Interviewer: One arginine on this target meets three acidic side chains of the starting binder at once. It belongs to an FCD domain-containing protein from Oceanomicrobium pacificus, and the sequence may cover just one domain.

The target is: MTMRKAEPGSAAIYRDLRRRLVASEFPPAQRMRSAHMRTEYGVAASTMREVFFRLASEGFLDFEDQKGFRVPKMDVAILHDLTVMRLLLEKEGARLSLDRGDLEWEARLAAAHHKLAHLEQRLRDRSAVRTDPELGDIWNAAEYGFHDTLMSACGSQMLRDTHRRFYDRFRQFVVQRDGNAGFLEQNIAQHKAILDAALARDQAATAAAIHDHLAHNLIADPGTPEPVA

The 81-residue starting minibinder is: MKKLSEAEKEEIRAFVRGENSEMLSENRLVDFAEGDEEAVQALLDLYEDYLDAEEAGDPDAMARAEQAAKDFLEDYLRRQG

Modelled complex:
């Protein structure tokens, strides 16, 4: 399937280009030429420009007047801030979901974890994404899907939409840092711990498991103590 | 084709005459051609050629891209009416 099968509107192109940026399909710091992307997507110049500015306003591209658009380069201070935002949103989304979720929510969460765990066994091979880049995309969708499902009973679409944007920016940076779609083997046990705590409806254990999953992306600078989950 | 105001026309003439110290901004170029997709496309392509030349450290290519933008806008003015 290609993005050009239906009338390509700015929303469809935006979603595809965001996915490609998150997957690190473009070298960090590379200037993004709208003429090239316009030709590739088969859209008008104004449509492509609209997409580029939307991506830049959300942090997926850097824009500077007289310098054009560039792929952001990983920055540990920005990754720390993105991680803090993920923690805030995921802990609150999970808290609300543990209070509100029904058996259907539990079933969806277990299914999301099962799919994710299956994919993660293949990613233990550190060359898996280089050999099969589509595996990286599939895993990224499943990884996001697990975290989003955890929050899916929270009652706030705005919270989930906001989380998606911070999640994708986070992914963009960890793919640059770690390769292999950003997968780390400890993720397997971490996702299982989150699932088990959430299915037990244990608020404190769920918050702690979410924290433990993300903590290694925080700067260890003692100047700003982290609150205890 | 967008109908340019007299102020916009004079701004283009000043740019063509070399009264500006640098290439016009992307936003300004698009504003002149708003609603005319072929003109927007042409101006953006020339602007990006200018940026490519700047990144390559090629002042002759920069001058050529800037002159091409001037030529395009001058022709665009002639077609106003």
């Amino acid at each position: 399937m290609t993005m050009r099968k239906a009338e390509p509107g700015s929303a469809a192109i935006y979603r595809d280009l965001r996915r490609r940026l998150v997957a690190s399909e473009f070298p960090p710091a590379q200037r993004m030429r709208s003429a090239h992307m316009r030709t590739e997507y088969g859209v008008a110049a104004s449509t492509m420009r609209e997409v580029f500015f939307r991506l830049a306003s959300e942090g997926f591209l850097d824009f500077e007047d007289q310098k054009g658009f560039r792929v952001p380069k990983m920055d540990v201070a920005i990754l720390h801030d993105l991680t803090v935002m993920r923690l805030l949103l995921e802990k609150e989304g999970a808290r609300l979901s543990l209070d509100r979720g029904d058996l259907e929510w539990e079933a969806r969460l277990a299914a999301a974890h099962h799919k994710l765990a299956h994919l993660e066994q293949r990613l233990r091979d550190r060359s898996a994404v280089r050999t099969d880049p589509e595996l990286g995309d599939i895993w990224n969708a499943a990884e996001y899907g697990f975290h989003d499902t955890l929050m899916s009973a929270c009652g706030s679409q705005m919270l989930r939409d906001t989380h998606r944007r911070f999640y994708d920016r986070f992914r963009q940076f960890v793919v640059q840092r770690d390769g292999n779609a950003g997968f780390l083997e400890q993720n397997i046990a971490q996702h299982k711990a989150i699932l088990d705590a959430a299915l037990a409806r244990d608020q404190a254990a769920t918050a702690a498991a979410i924290h433990d999953h993300l903590a290694h992306n925080l700067i260890a600078d003692p100047g700003t103590p982290e609150p205890v989950a | 084709m967008k109908k340019l105001s007299e102020a916009e026309k004079e701004e283009i003439r000043a740019f063509v005459r070399g009264e500006n110290s640098e290439m016009l901004s992307e936003n300004r170029l698009v504003d002149f051609a708003e609603g005319d997709e072929e003109a927007v496309q042409a101006l953006l392509d020339l602007y990006e050629d200018y940026l490519d030349a700047e990144e390559a450290g090629d002042p002759d290519a920069m001058a050529r891209a800037e002159q091409a933008a001037k030529d395009f806008l001058e022709d665009y003015l002639r077609r106003q009416g």

How should we read what follows?

Designer: Every structure and outcome is a computed prediction, not a measurement, and real binding may differ. Each step alters the template, meaning the best design so far, and is compared with it.

Interviewer: What does D52Y do, in the binder's third helix?

Designer: It ranks far worse. The binder's Asp52 forms salt bridges with target Arg31 and Arg33, the arginine you mention. With tyrosine there, the complex cannot be modelled reliably, probably because a large neutral ring cannot replace a compact charge between two arginines.

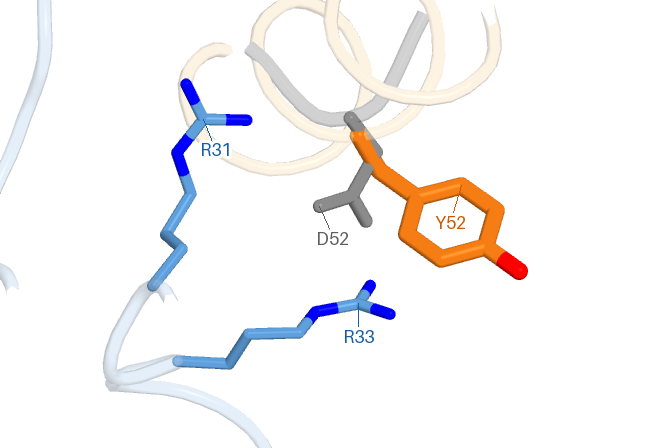
D52Y beside target Arg31 and Arg33, with the old side chain gray, the new one orange and target residues blue. Here and below, any dashes link polar atoms that lie close in one sampled model; the text follows the consensus of the predictions, so the two can differ.

Interviewer: And E48Q, a turn earlier?

Designer: That also ranks far worse. The binder's Glu48 pairs with target Arg33 and hydrogen bonds to the Ser34 side chain and the backbone of Ser34 and Ala35. Glutamine leaves the binder's placement uncertain. Since its shape is nearly the same, the missing charge is the likely cause.

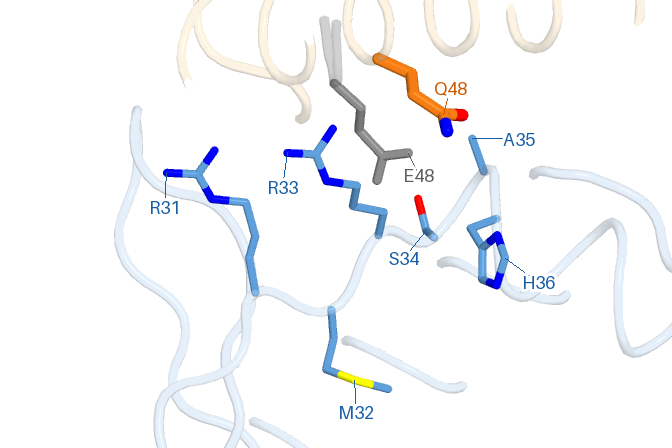
E48Q with the target stretch from Arg31 to His36.

Interviewer: What about Y47F, next door?

Designer: It ranks better and becomes the template. Removing the hydroxyl trades a hydrogen bond to the backbone of target Gln66 for ring packing against that residue. Binder Ser25 and Glu26 gain hydrogen bonds to target Asp65, though two salt bridges to Arg33 and a bond to Arg38 go. The ring may let that target loop settle more comfortably against the binder.

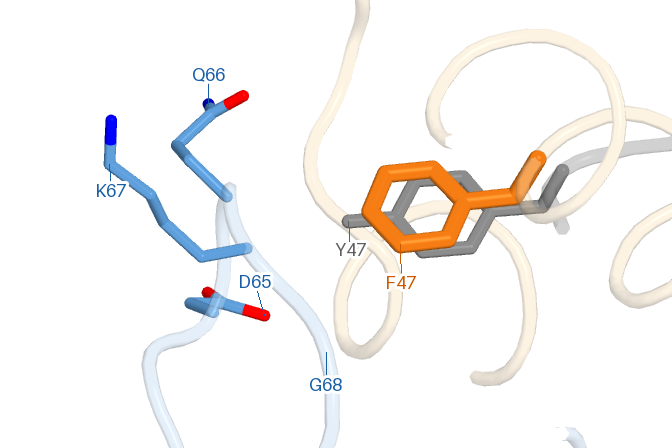
Y47F with target Asp65, Gln66, Lys67 and Gly68.

Interviewer: How does N27W fare, in the second helix?

Designer: Far worse. In the template, binder Asn27 hydrogen bonds to target Arg49 and Asp65 and rests against Phe63. Tryptophan reaches only target Phe53, and its neighbours lose contacts with Asp65. A small polar side chain seems to suit this spot between charged residues.

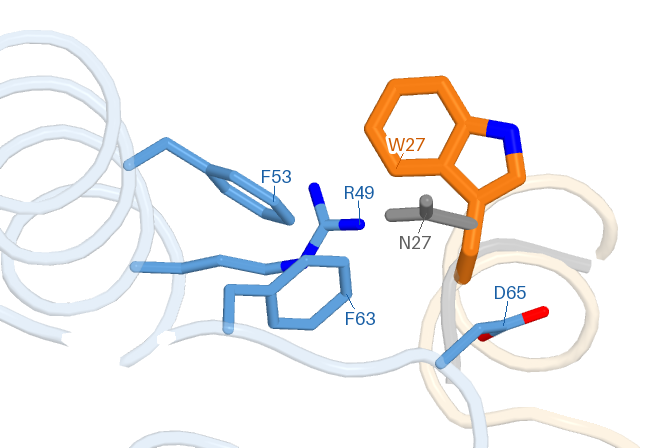
N27W among target Arg49, Phe53, Phe63 and Asp65.

Interviewer: What happens with E26F and V30A together, in that same helix?

Designer: The pair ranks better, and both enter the template. Binder position 26 gives up a salt bridge with target Arg49 and instead lays a ring against Arg49, Phe53, Phe63 and Phe69, keeping its backbone bond to Asp65. Binder Ala30 touches Arg49 as valine does. Filling that aromatic pocket is a plausible explanation, but the two substitutions cannot be credited separately.

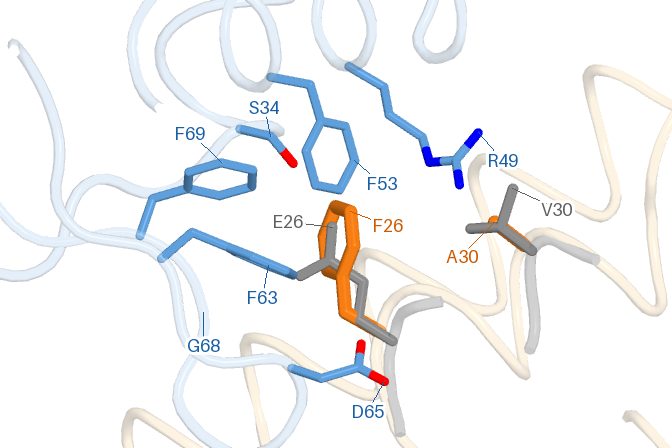
E26F and V30A with target residues including Arg49, Phe53, Phe63 and Phe69.

Interviewer: And L44Y, in the third helix?

Designer: The design ranks worse. Binder Leu44 only grazes target Arg49, whereas tyrosine leans on it. Meanwhile binder Phe26 loses its packing with target Arg49 and Phe69, so the new ring may be competing for occupied space.

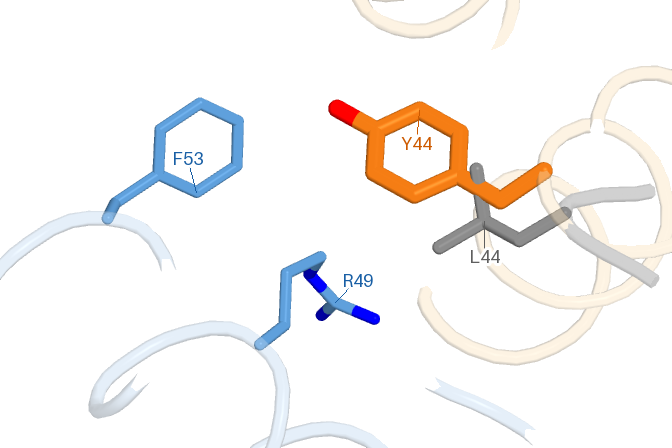
L44Y beside target Arg49 and Phe53.

Interviewer: Where does E37R land, earlier in that helix?

Designer: It ranks far worse. Binder Glu37 hydrogen bonds to both the backbone and side chain of target Ser46, while arginine finds no lasting partner. A carboxylate can accept bonds from backbone amides, which an arginine side chain cannot, and nearby target Arg49 may also repel the positive charge.

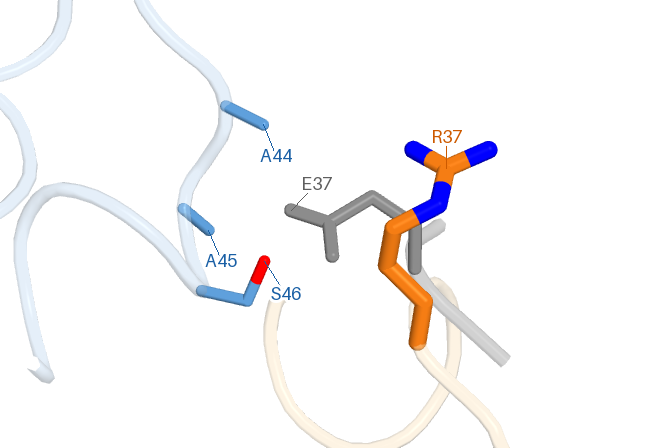
E37R with target Ala44, Ala45 and Ser46.

Interviewer: What of E54F, toward the helix's other end?

Designer: It ranks worse. The salt bridge from binder Glu54 to target Lys67 disappears, and phenylalanine makes no consistent contact in return. The ring apparently has nothing to bury itself against.

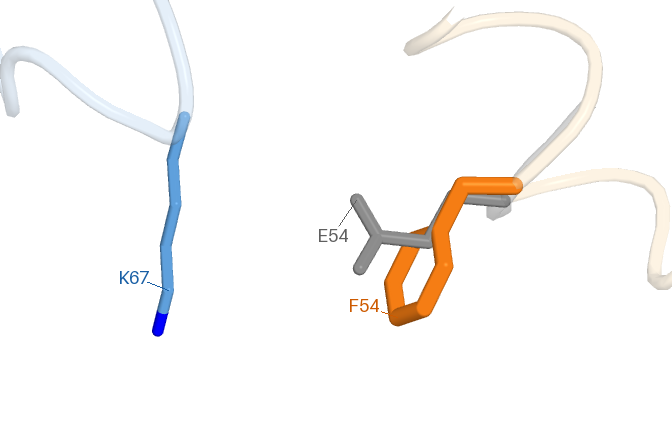
E54F near target Lys67.

Interviewer: How about L51W, one turn back?

Designer: That ranks far worse. Both side chains lie against target Arg31 and Lys67, but with tryptophan, contacts from binder Ser25 and Phe26 shift from target Asp65 to Gln66. The extra bulk seems to push the binder out of register with that loop.

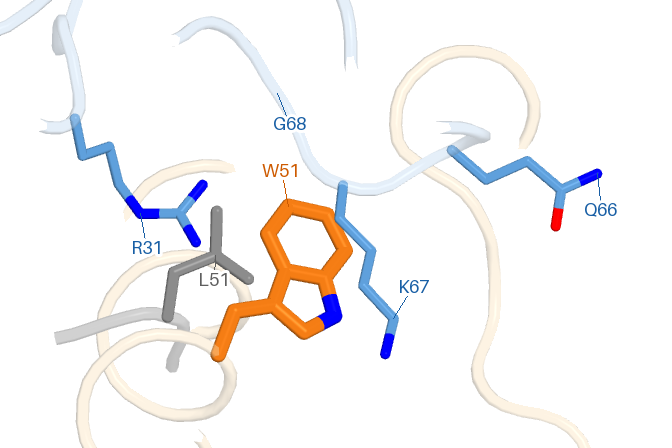
L51W with target Arg31, Gln66, Lys67 and Gly68.

Interviewer: And F47L combined with D49E, both in the third helix?

Designer: The ranking is about level, so the template stays. Binder position 47 stops touching target Gln66, and position 49 loses a salt bridge to target Arg33. Binder Glu22 and Ser25 pick up contacts with Gln66, which may compensate, though neither substitution is seen alone.

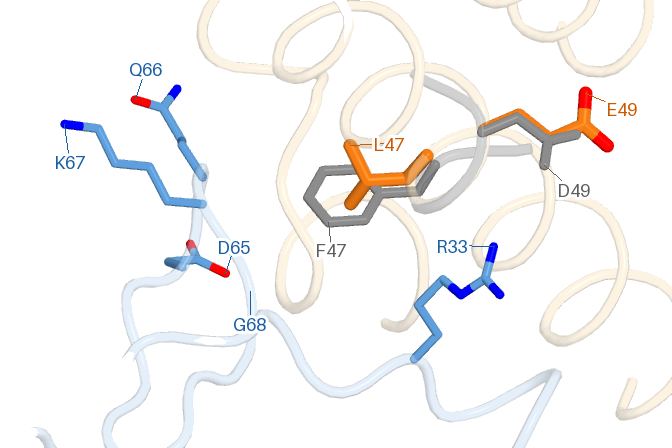
F47L and D49E with target Arg33 and the stretch from Asp65 to Gly68.

Interviewer: Returning to position 37, what does E37L do?

Designer: It ranks worse. Leucine's side chain cannot make glutamate's hydrogen bonds to target Ser46 and finds no stable contact of its own. Both replacements here lose those bonds, which suggests they matter, and arginine's reversed charge may explain its larger penalty.

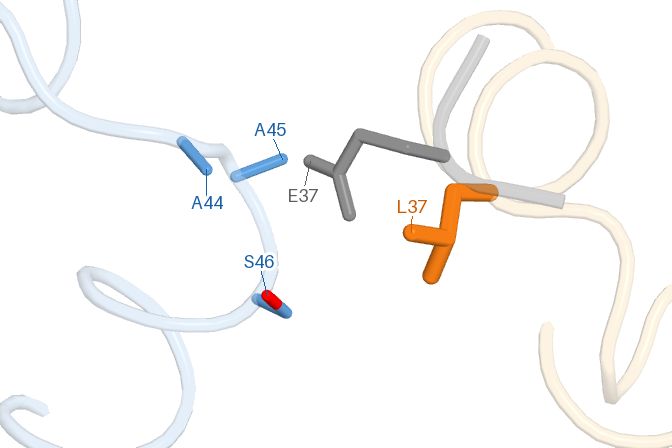
E37L with target Ala44, Ala45 and Ser46.

Interviewer: And E54D?

Designer: It ranks about the same and is not carried forward. The shorter aspartate hardly reaches target Lys67, so glutamate's salt bridge looks dispensable. Taken with the phenylalanine result, this suggests that staying acidic or polar matters more than that particular contact.

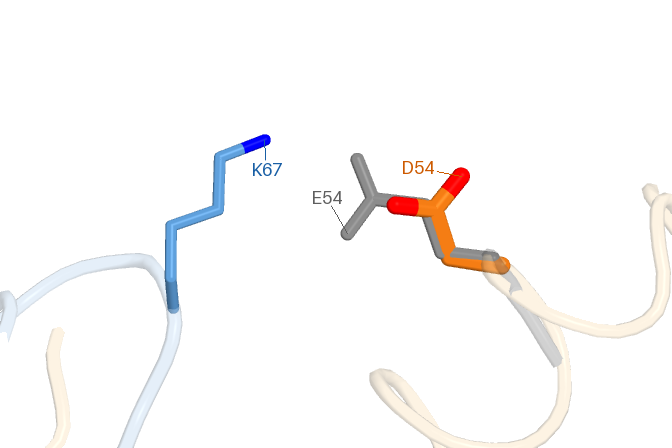
E54D near target Lys67.

Interviewer: What comes of E22D, in a binder loop, together with F26Y?

Designer: Together they rank worse. Binder Glu22 rests on target Gln66, which aspartate only brushes. Tyr26 keeps the pocket contacts, but binder Asn27 and Ala30 lose theirs with target Arg49. A hydroxyl may be awkward in that greasy pocket, though either substitution could be responsible.

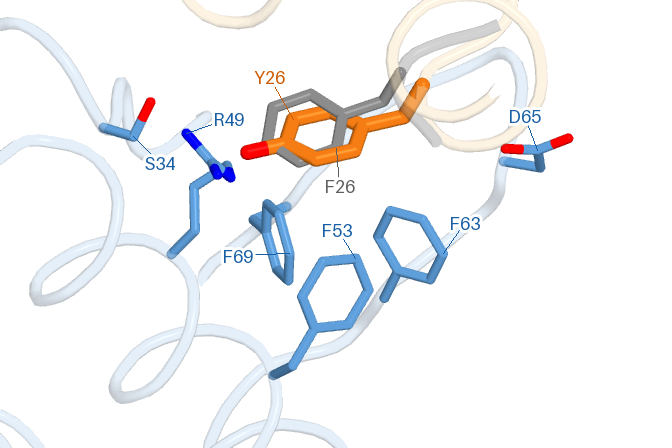
F26Y with target residues including Arg49, Phe53, Phe63 and Phe69.

Interviewer: How does the loop substitution M23Q do alongside L44W?

Designer: This step ranks worse. Binder position 23 swaps a backbone hydrogen bond to target Gln66 for packing. Trp44 reaches much farther than leucine, bonding to target Ser34 and touching Arg49 and all three pocket phenylalanines. Yet binder Phe26 loses Arg49 and Phe69, as it does with L44Y. That hints at crowding again, although Gln23 may contribute.

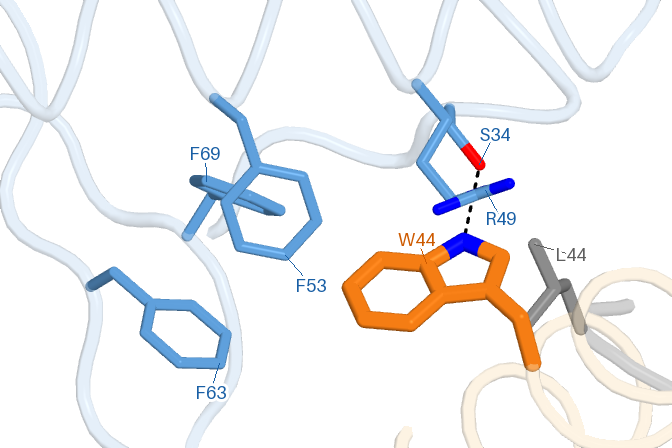
L44W with target Ser34, Arg49, Phe53, Phe63 and Phe69.

Interviewer: What about D52N?

Designer: It ranks far worse. The two salt bridges to target Arg31 and Arg33 give way to a hydrogen bond with Arg31, and binder Glu48 and Asp49 lose their pairing with Arg33 too. Asparagine is about aspartate's size, so lost charge is the likely problem shared with tyrosine.

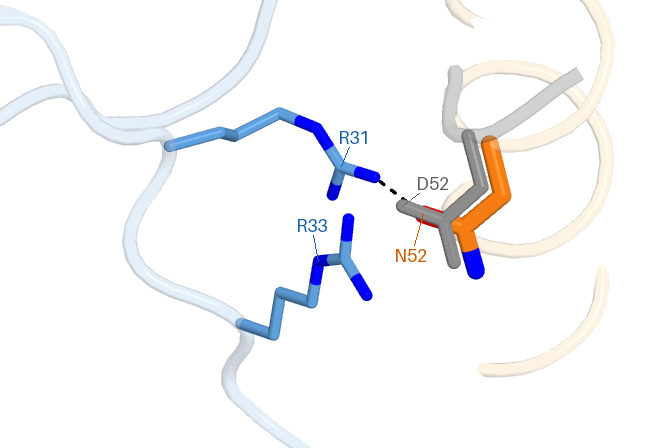
D52N beside target Arg31 and Arg33.

Interviewer: And D31Q, in the second helix?

Designer: That ranks worse. Binder Asp31 makes only marginal contact with target Arg49, and glutamine has none that persists. Binder Gln41 also loses its hydrogen bond to target Arg38. The contacts don't clearly explain this result, though attraction to a positive surface may play a part.

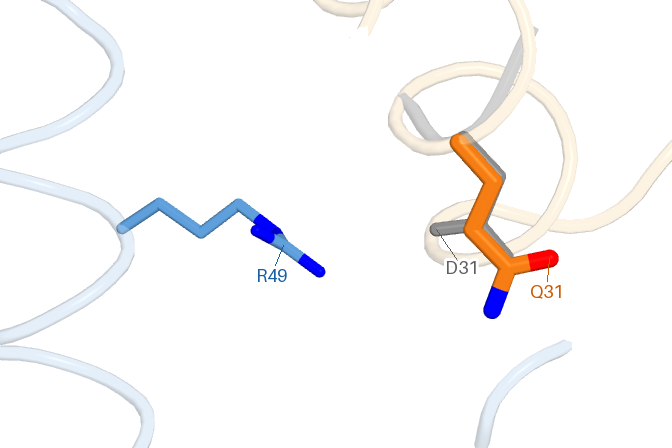
D31Q near target Arg49.

Interviewer: How does V40L fare, in the third helix?

Designer: It ranks better and joins the template. Binder Val40 scarcely reaches target Ala45, while leucine sits against both Ala45 and Ser46. Binder Asn27 also trades its bond to target Arg49 for packing on Phe63. One extra carbon appears to fill a small gap.

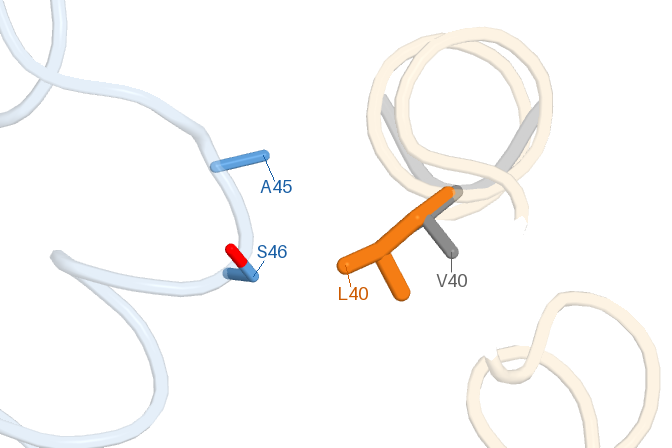
V40L with target Ala45 and Ser46.

Interviewer: Which design is best overall?

Designer: The one carrying E26F, V30A, V40L and Y47F, which ranks far better than the start and has a confidently predicted interface.

Its sequence is: MKKLSEAEKEEIRAFVRGENSEMLSFNRLADFAEGDEEALQALLDLFEDYLDAEEAGDPDAMARAEQAAKDFLEDYLRRQG

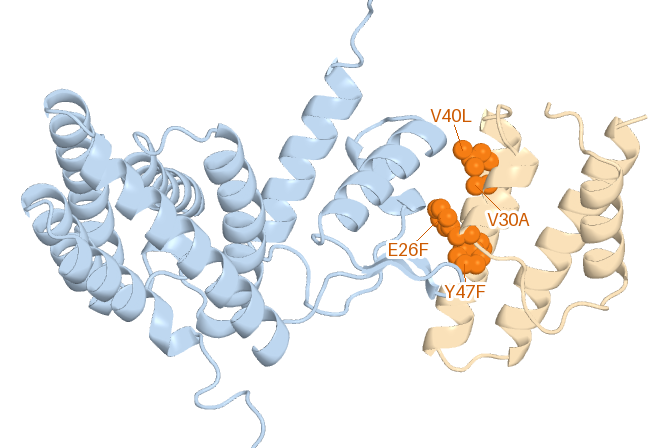
The final complex, with the target pale blue, the binder pale orange and side chains that differ from the start as orange spheres.

Interviewer: So what does this target want from a binder?

Designer: The predictions favor acidic anchors: Asp52 between target Arg31 and Arg33, Glu48 against target Arg33, Ser34 and Ala35, and Glu37 at target Ser46. They also favor small, polar Asn27 beside target Asp65, and keeping acids at binder positions 31 and 54.

Around these they favor well-fitted nonpolar side chains: Phe26 in the target's aromatic pocket, accompanied by Ala30, then Phe47 on target Gln66, Leu40 on target Ala45 and Ser46, and Leu51 between target Arg31 and Lys67. They disfavor removing an anchor's charge, even with a similarly shaped amide, and placing large rings at binder positions 27, 44 or 51, where added bulk comes at the expense of existing contacts.